# Side chains and strand pairing in a minibinder against H protein

The target is H protein, with this sequence: MSTKFKTVITTAGAAKLAAATVPGGKKVNLSAMAVGDGNGKLPVPDAGQTKLVHEVWRHALNKVSVDNKNKNYIVAELVVPPEVGGFWMRELGLYDDAGTLIAVANMAESYKPALAEGSGRSQTCRMVIIVSSVASVELTIDTATVMATQDSRV

The starting design is a 68-residue minibinder: SSEDYAILEAAEEDLFEIVEEAFENGEPVSEDDLDRLAEKYGIRVDFSPPPAPNGKLLAWLLIKDSPQ

Here is the predicted structure of the unmutated complex.
Amino acid sequence: MSTKFKTVITTAGAAKLAAATVPGGKKVNLSAMAVGDGNGKLPVPDAGQTKLVHEVWRHALNKVSVDNKNKNYIVAELVVPPEVGGFWMRELGLYDDAGTLIAVANMAESYKPALAEGSGRSQTCRMVIIVSSVASVELTIDTATVMATQDSRV
Amino acid sequence: SSEDYAILEAAEEDLFEIVEEAFENGEPVSEDDLDRLAEKYGIRVDFSPPPAPNGKLLAWLLIKDSPQ
Repeated sequence: MSTKFKTVITTAGAAKLAAATVPGGKKVNLSAMAVGDGNGKLPVPDAGQTKLVHEVWRHALNKVSVDNKNKNYIVAELVVPPEVGGFWMRELGLYDDAGTLIAVANMAESYKPALAEGSGRSQTCRMVIIVSSVASVELTIDTATVMATQDSRV
Repeated sequence: SSEDYAILEAAEEDLFEIVEEAFENGEPVSEDDLDRLAEKYGIRVDFSPPPAPNGKLLAWLLIKDSPQ
């Protein structure tokens, strides 16, 4: 009936997206999405956030796309594969290539099982961002998705 | 996974049409339309009430679960 969950563009994210709409302005290169467990509680997204309440997993985006008809409609996708888990999913954060938190969401909390639990599910999450001022928008988003090679950073 | 992508692509197209129509008519995006979208595709659609802090940005989260 009523919406219980929020997806909020952060103050830093709004500033970067606005700068990207200016001709000759700096592009926004969305690069990763992170999952957090809210430190045991469902967090309430806040525009002033610079990080998740408690990040438990992060991965490069599987896809970043811009709608062909509406260049101000941006989609960022993360797949949490069946083998990844052992944590509660309560929050998502979208990051750019400079490590800036662009957007943050909470969600209905659910436990993502670890691979060792014998059965897994994948979960595909898309954040859809729409810049409402279409008339002045020349939004440039880098649509190349960089799949991170495995290293020790996560 | 390929079927998940097809479902999410179709849901996205419907979402964009719902949003475009609401904007053209000067109306808020209909929660009933979003509920029907979610039921049609078997997905969760979390709606952030407009506006964002600067009044120009809207965001949605679409989630599809797929059993292994």

The site centers on a target strand running from Arg121 to Ile130. The binder's second strand pairs with it, while its first helix lies across target Val75, Arg126, Val128 and Ile130. The binder's first strand and the following loop sit by target Phe5 and Thr7. All structures here are computed, and all binding effects are predicted from them, not measured.

## Step 1: p.Glu12Gln

With p.Glu12Gln in place, predicted binding is stronger than for the starting design. This helix position stays against target Val75, but its salt bridge to target Arg126 becomes a hydrogen bond. Binder Glu9 already pairs with that arginine, so a second acid may be unnecessary. The edit is carried forward.

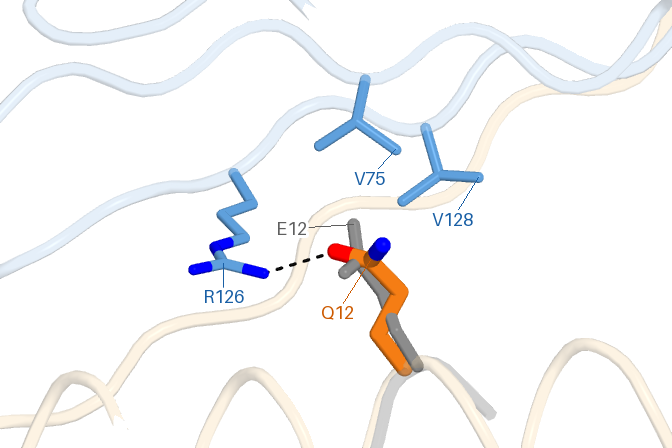
The p.Glu12Gln edit, with the old side chain in gray, the new one in orange, and target Val75, Arg126 and Val128 in blue. Dashes in these pictures mark polar contacts in a single prediction; the description keeps to bonds found in a majority of the models.

## Step 2: p.Phe47Val

For the binder carrying p.Phe47Val, the modelled association is on par with the best design so far. In the first strand, phenylalanine only grazes target Phe5, and valine only grazes target Phe5 and Lys6. Neither side chain seems to offer much, and Phe47 stays.

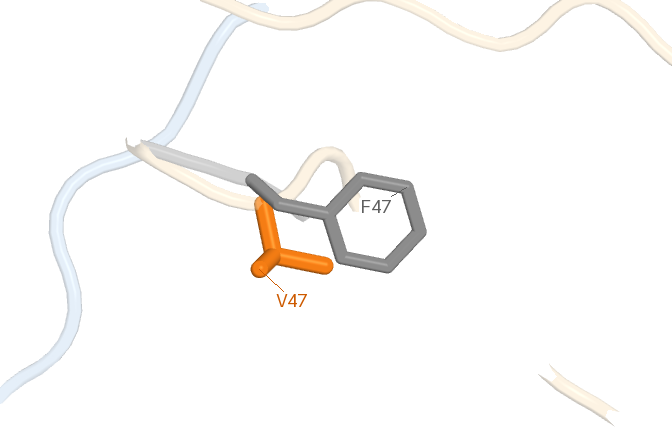
The p.Phe47Val edit, with no target residue near enough to draw.

## Step 3: p.Glu9Asp and p.Asp46Tyr

The variant combining p.Glu9Asp and p.Asp46Tyr is predicted to be a stronger binder than the best design so far. On the helix, Asp9 preserves the salt bridge to target Arg126. In the first strand, Tyr46 keeps the contact with target Phe5, adds packing against target Met107, and hydrogen-bonds to target Thr7 and Ala108. The tyrosine's reach is suggestive, but the two edits cannot be separated here. Both are kept.

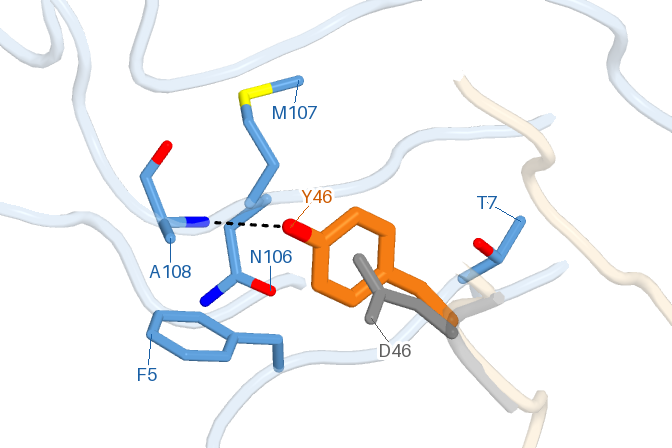
The p.Asp46Tyr edit among target Phe5, Thr7, Met107 and Ala108.

## Step 4: p.Asp65Ser

The p.Asp65Ser variant's affinity is estimated to be close to that of the best design so far. Asp65, in the binder's second strand, lies against target Gln123 and hydrogen-bonds to it, whereas serine hardly reaches it. That bond appears dispensable, though Asp65 is retained.

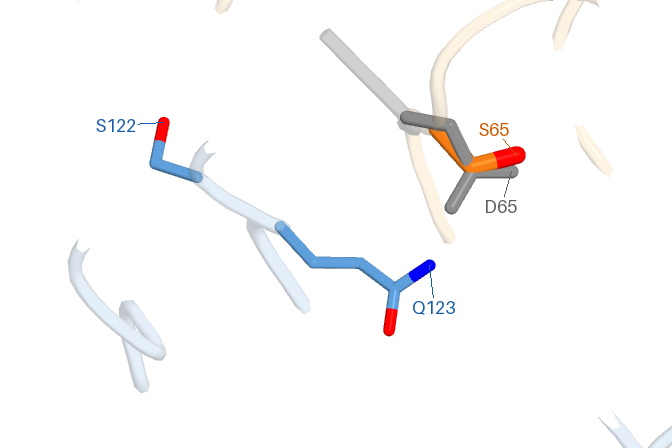
The p.Asp65Ser edit beside target Ser122 and Gln123.

## Step 5: p.Tyr46Asn and p.Leu62Asp

For p.Tyr46Asn with p.Leu62Asp, computed binding is weaker than for the best design so far. Binder Asn46 finds polar partners but gives up target Met107. In the second strand, Asp62 engages target Gln123 and loses leucine's backbone bond to target Arg126, and the binder shifts on the target. Either edit could be responsible, and neither is kept.

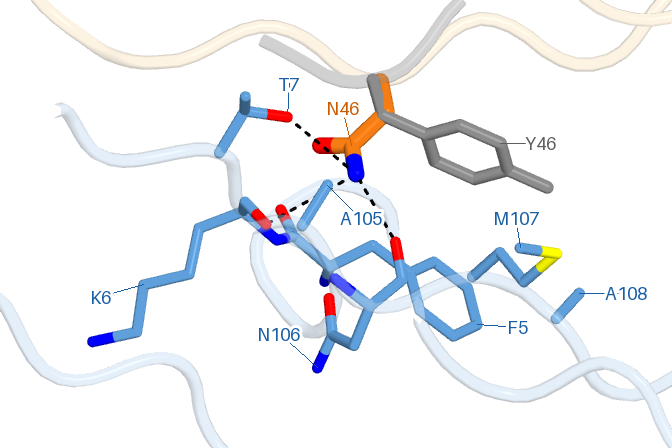
The p.Tyr46Asn edit among target Phe5, Lys6, Thr7, Asn106 and Met107.

## Step 6: p.Asp9Met

Owing to p.Asp9Met, the complex is predicted to weaken. Methionine only brushes target Arg126, where aspartate makes a salt bridge. Losing that charge pair is the likely cost, and the binder keeps Asp9.

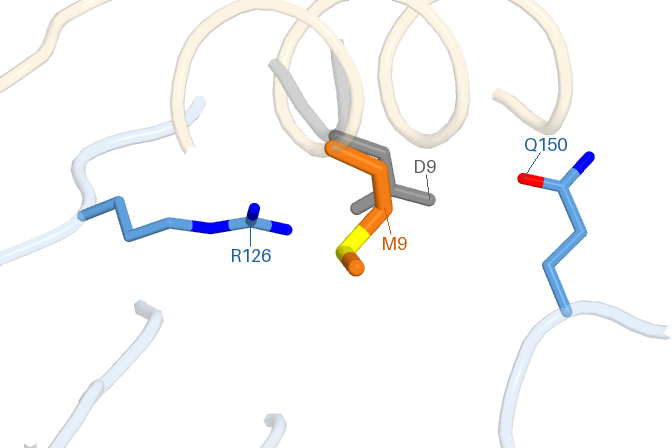
The p.Asp9Met edit with target Arg126 and Gln150.

## Step 7: p.Phe23Leu

With p.Phe23Leu in place, predicted binding is about the same as for the best design so far. Phenylalanine reaches from the helix onto target Ile130, while leucine just skims target Tyr73. Other binder residues also cover that isoleucine, which may cushion the loss. Phe23 stays.

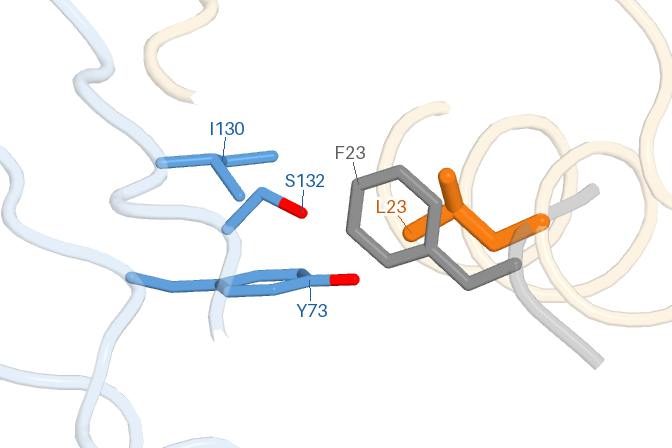
The p.Phe23Leu edit near target Tyr73, Ile130 and Ser132.

## Step 8: p.Gln12Trp

For the binder carrying p.Gln12Trp, the modelled association is disfavored relative to the best design so far. Tryptophan trades glutamine's contacts with target Val75 and Arg126 for target Asp67, Tyr73 and Val128. Meanwhile, binder Phe16 comes off target Val128, and binder Val19 off target Ile130. The bulky ring probably disturbs how the helix sits, and Gln12 stays.

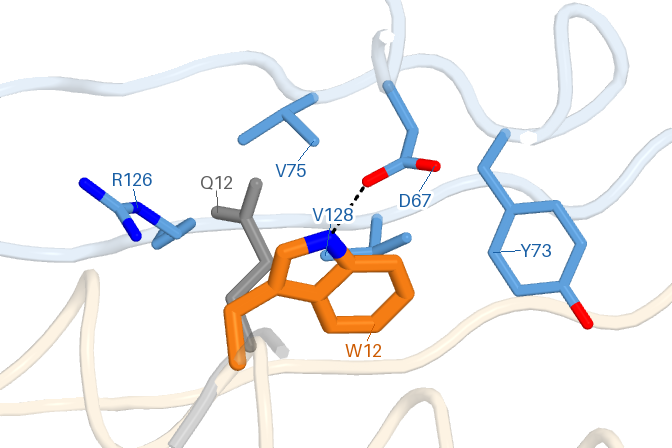
The p.Gln12Trp edit among target Asp67, Tyr73, Val75, Arg126 and Val128.

## Step 9: p.Ile63Trp

As a variant of the best design so far, p.Ile63Trp is expected to be an equally effective binder. This second-strand position holds on to target Met107 and Cys125 and now also meets target Met89 and Gln123. There seems to be room for a large ring but no net reward for it, so Ile63 remains.

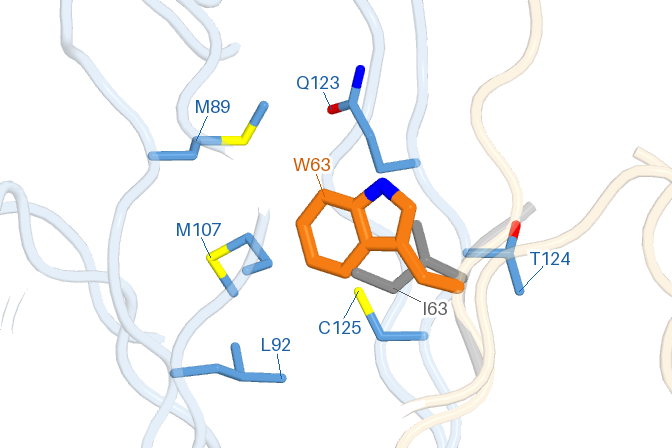
The p.Ile63Trp edit among target Met89, Met107, Gln123 and Cys125.

## Step 10: p.Trp60Phe

The p.Trp60Phe variant's affinity is estimated to be higher than that of the best design so far. From the second strand, both residues make a backbone bond to target Val128 and rest against target Ile130. Phenylalanine also packs against the valine, so the smaller ring may fit this hydrophobic patch more easily. The edit is carried forward.

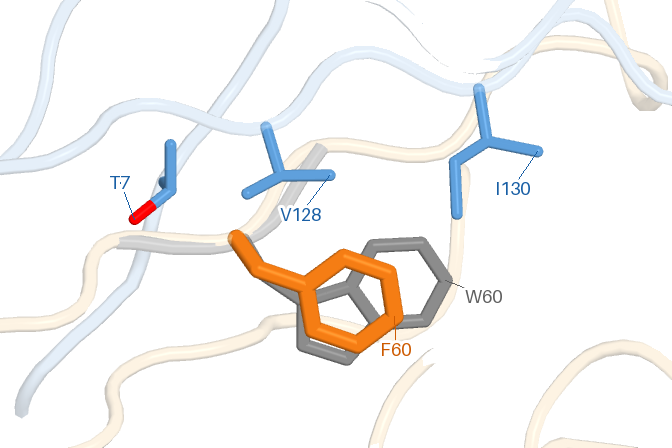
The p.Trp60Phe edit with target Thr7, Val128 and Ile130.

## Step 11: p.Ser66Val

For p.Ser66Val, computed binding is weaker than for the best design so far. Binder Ser66 pairs its backbone with target Ser122 at the end of the second strand, while valine makes no lasting contact. Valine usually suits strands, so the cause is unclear, but this end appears to come unpaired. Ser66 stays.

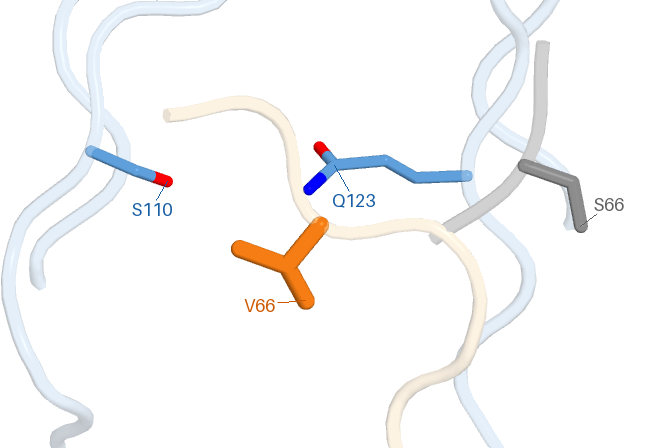
The p.Ser66Val edit near target Ser110 and Gln123, with the old binder laid onto the new pose.

## Step 12: p.Gln12Glu and p.Asp65Pro

Owing to p.Gln12Glu and p.Asp65Pro together, the complex is predicted to weaken. Binder Glu12 restores the salt bridge to target Arg126, the less favored arrangement in step 1. Binder Pro65 loses target Gln123, and neighboring Ser66 unpairs from target Ser122, plausibly because proline distorts the strand. Both edits may contribute, and both are dropped.

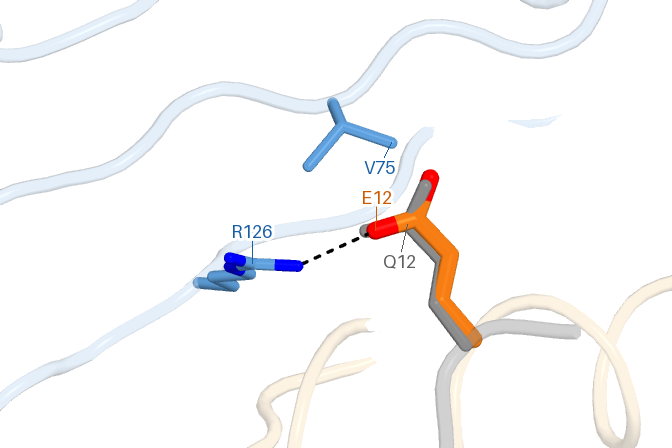
The p.Gln12Glu edit beside target Val75 and Arg126.

## Step 13: p.Leu62Ser

With p.Leu62Ser in place, predicted binding is far weaker than for the best design so far. Like aspartate in step 5, serine bonds to target Gln123, the backbone bond to target Arg126 disappears, and the binder moves. The helix also loses packing against target Val128 and Ile130. I suspect leucine's hydrophobic bulk keeps strand and helix aligned. Leu62 is retained.

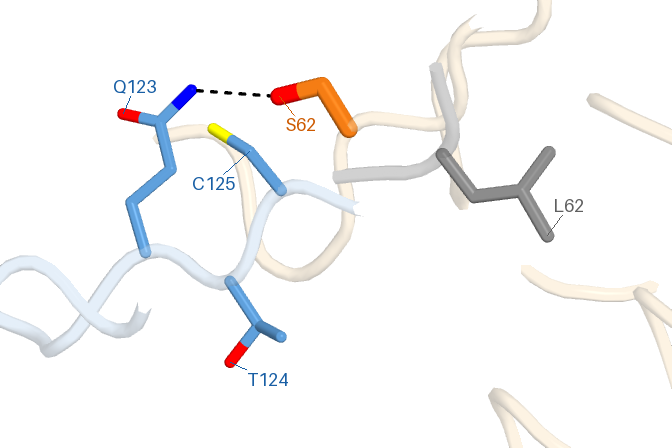
The p.Leu62Ser edit by target Gln123, Thr124 and Cys125, with the old binder laid onto the new pose.

## Step 14: p.Leu57Val

For the binder carrying p.Leu57Val, the modelled association is on par with the best design so far. This loop leucine touches target Ile9, Ala14 and Val131, of which the shorter valine reaches only Ile9. The other contacts seem to matter little, but Leu57 stays.

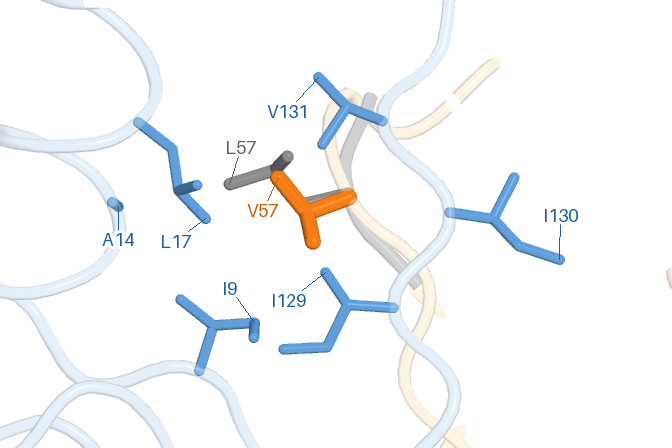
The p.Leu57Val edit among target Ile9, Ala14, Leu17 and Val131.

## Step 15: p.Phe47Gly

As a variant of the best design so far, p.Phe47Gly is predicted to be a stronger binder. Phenylalanine makes only glancing contacts, whereas glycine forms a backbone-to-backbone hydrogen bond with target Thr7, and binder Pro49 settles against target Lys6 and Val8. Glycine's small size and conformational freedom probably let the main chains meet, which valine did not achieve in step 2. The edit is carried forward.

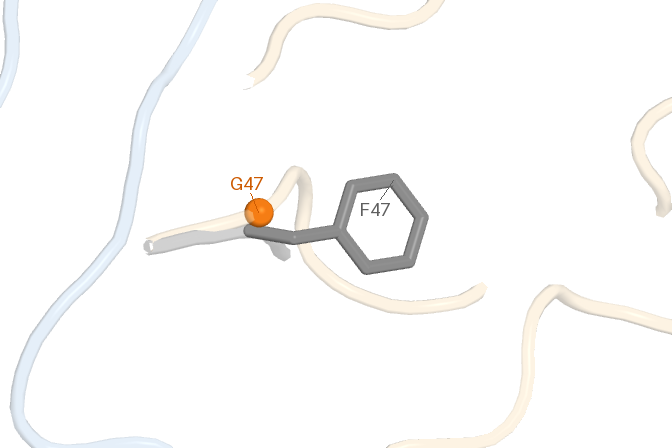
The p.Phe47Gly edit, with no target residue close enough to be shown.

## Step 16: p.Glu13Asn and p.Lys64Asn

With p.Glu13Asn and p.Lys64Asn, affinity is estimated to be lower than that of the best design so far. Asn13 removes a like charge from the helix near target Asp67, and binder Asn64 keeps the backbone bond to target Thr124. Neither local change explains the result, although binder Gln68 does let go of target Gly120. Both edits are dropped.

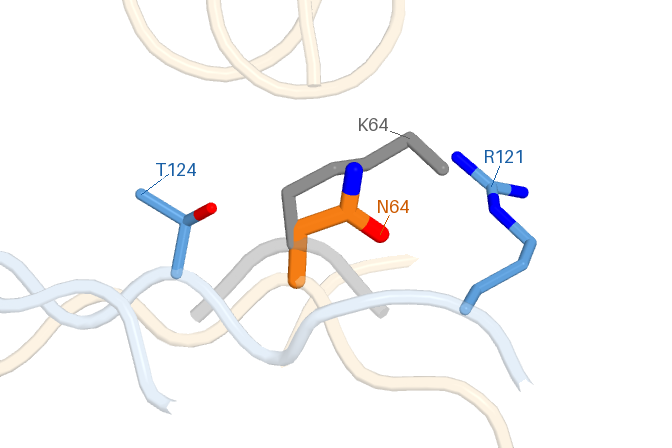
The p.Lys64Asn edit beside target Arg121 and Thr124.

## Step 17: p.Gly47Leu

For p.Gly47Leu, computed binding is far weaker than for the best design so far. The backbone bond to target Thr7 gives way to marginal contacts, and binder Pro49 leaves target Val8. Leucine thus resembles phenylalanine and valine here, supporting the idea that these side chains hinder backbone pairing. Gly47 stays.

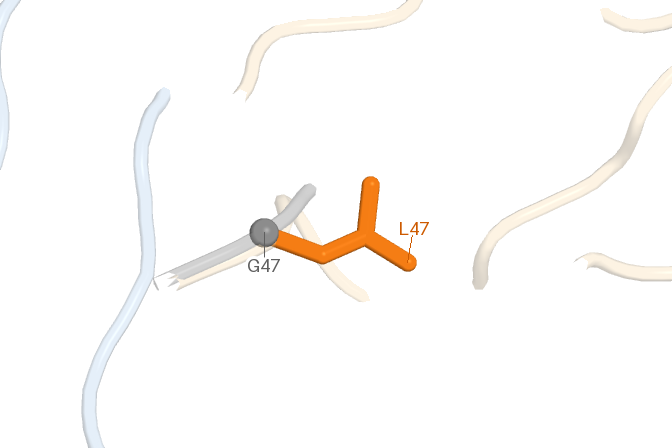
The p.Gly47Leu edit, with no target residue near enough to appear.

## Step 18: p.Ser48Tyr and p.Leu57Met

With p.Ser48Tyr and p.Leu57Met, the complex is predicted to hold about as well as before. In the binder's loop, Tyr48 forfeits serine's hydrogen bond to the backbone of target Thr7, while Met57 keeps leucine's contacts and adds target Ala18. The edits may cancel, or each may be neutral. Neither is kept.

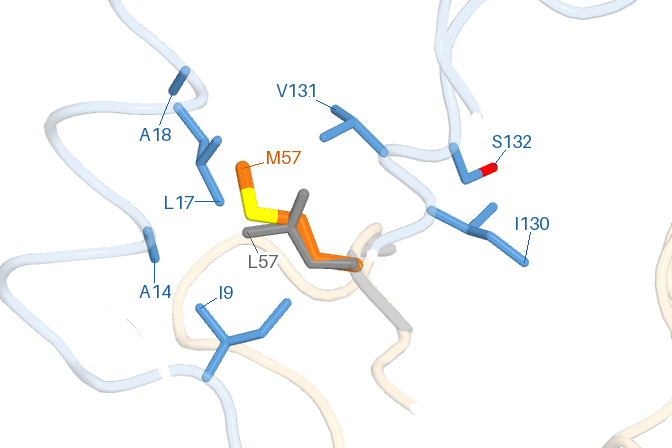
The p.Leu57Met edit among target Ile9, Ala14, Leu17, Ala18 and Val131.

## Step 19: p.Leu15Phe and p.Tyr46Arg

With p.Leu15Phe and p.Tyr46Arg in place, predicted binding is far weaker than for the best design so far. On the helix, Phe15 meets target Val128 just as leucine does. Binder Arg46 retains only target Phe5 among tyrosine's partners, and adjacent Gly47 unpairs from target Thr7. The contacts point toward the arginine, but a cost from Phe15 cannot be excluded. Both edits are dropped.

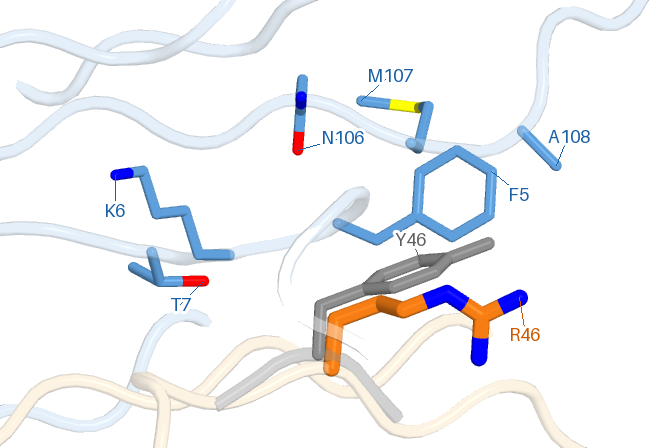
The p.Tyr46Arg edit among target Phe5, Lys6, Thr7, Met107 and Ala108.

## The resulting design

The best design overall comes from step 15 and carries p.Glu9Asp, p.Glu12Gln, p.Asp46Tyr, p.Phe47Gly and p.Trp60Phe. It is predicted to bind far better than the start, and its interface is modelled with confidence.

Its sequence is: SSEDYAILDAAQEDLFEIVEEAFENGEPVSEDDLDRLAEKYGIRVYGSPPPAPNGKLLAFLLIKDSPQ

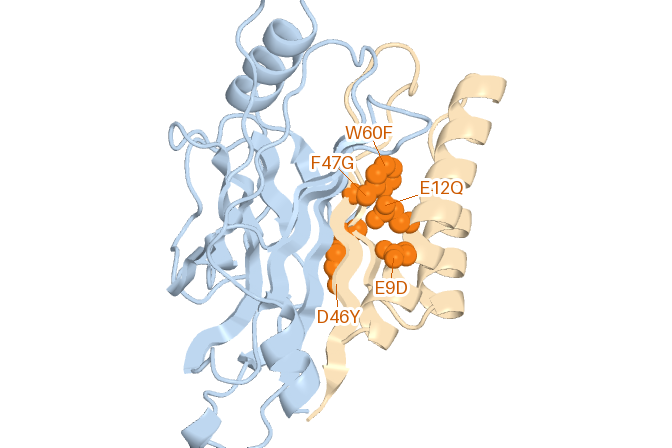
The final complex, with the target in pale blue, the binder in pale orange, and side chains that differ from the start as orange spheres.

## What H protein wants from a binder

The predictions favor backbone pairing along the target strand from Ser122 to Ile130, supplied by binder positions 58, 60, 62, 64 and 66. Side chains still matter along this stretch: phenylalanine is preferred to tryptophan at 60, hydrophobic leucine to a small polar residue at 62, and serine to valine at 66.

On the binder's helix, they favor an acid at 9 and a neutral glutamine at 12, both facing target Arg126. In the first strand, they favor glycine at 47, paired with target Thr7. Tyrosine at 46, spanning target Phe5 and Met107, accompanies the better designs, though it is never changed alone.

Binder positions 23, 57, 63 and 65 each tolerate a substitution with little predicted effect, and extra contact does not guarantee a gain. The predictions argue against losing the acid at 9, putting a bulky ring at 12 or a sizeable side chain at 47, and making 62 polar. On less direct evidence, they also discourage arginine or asparagine at 46 and proline at 65.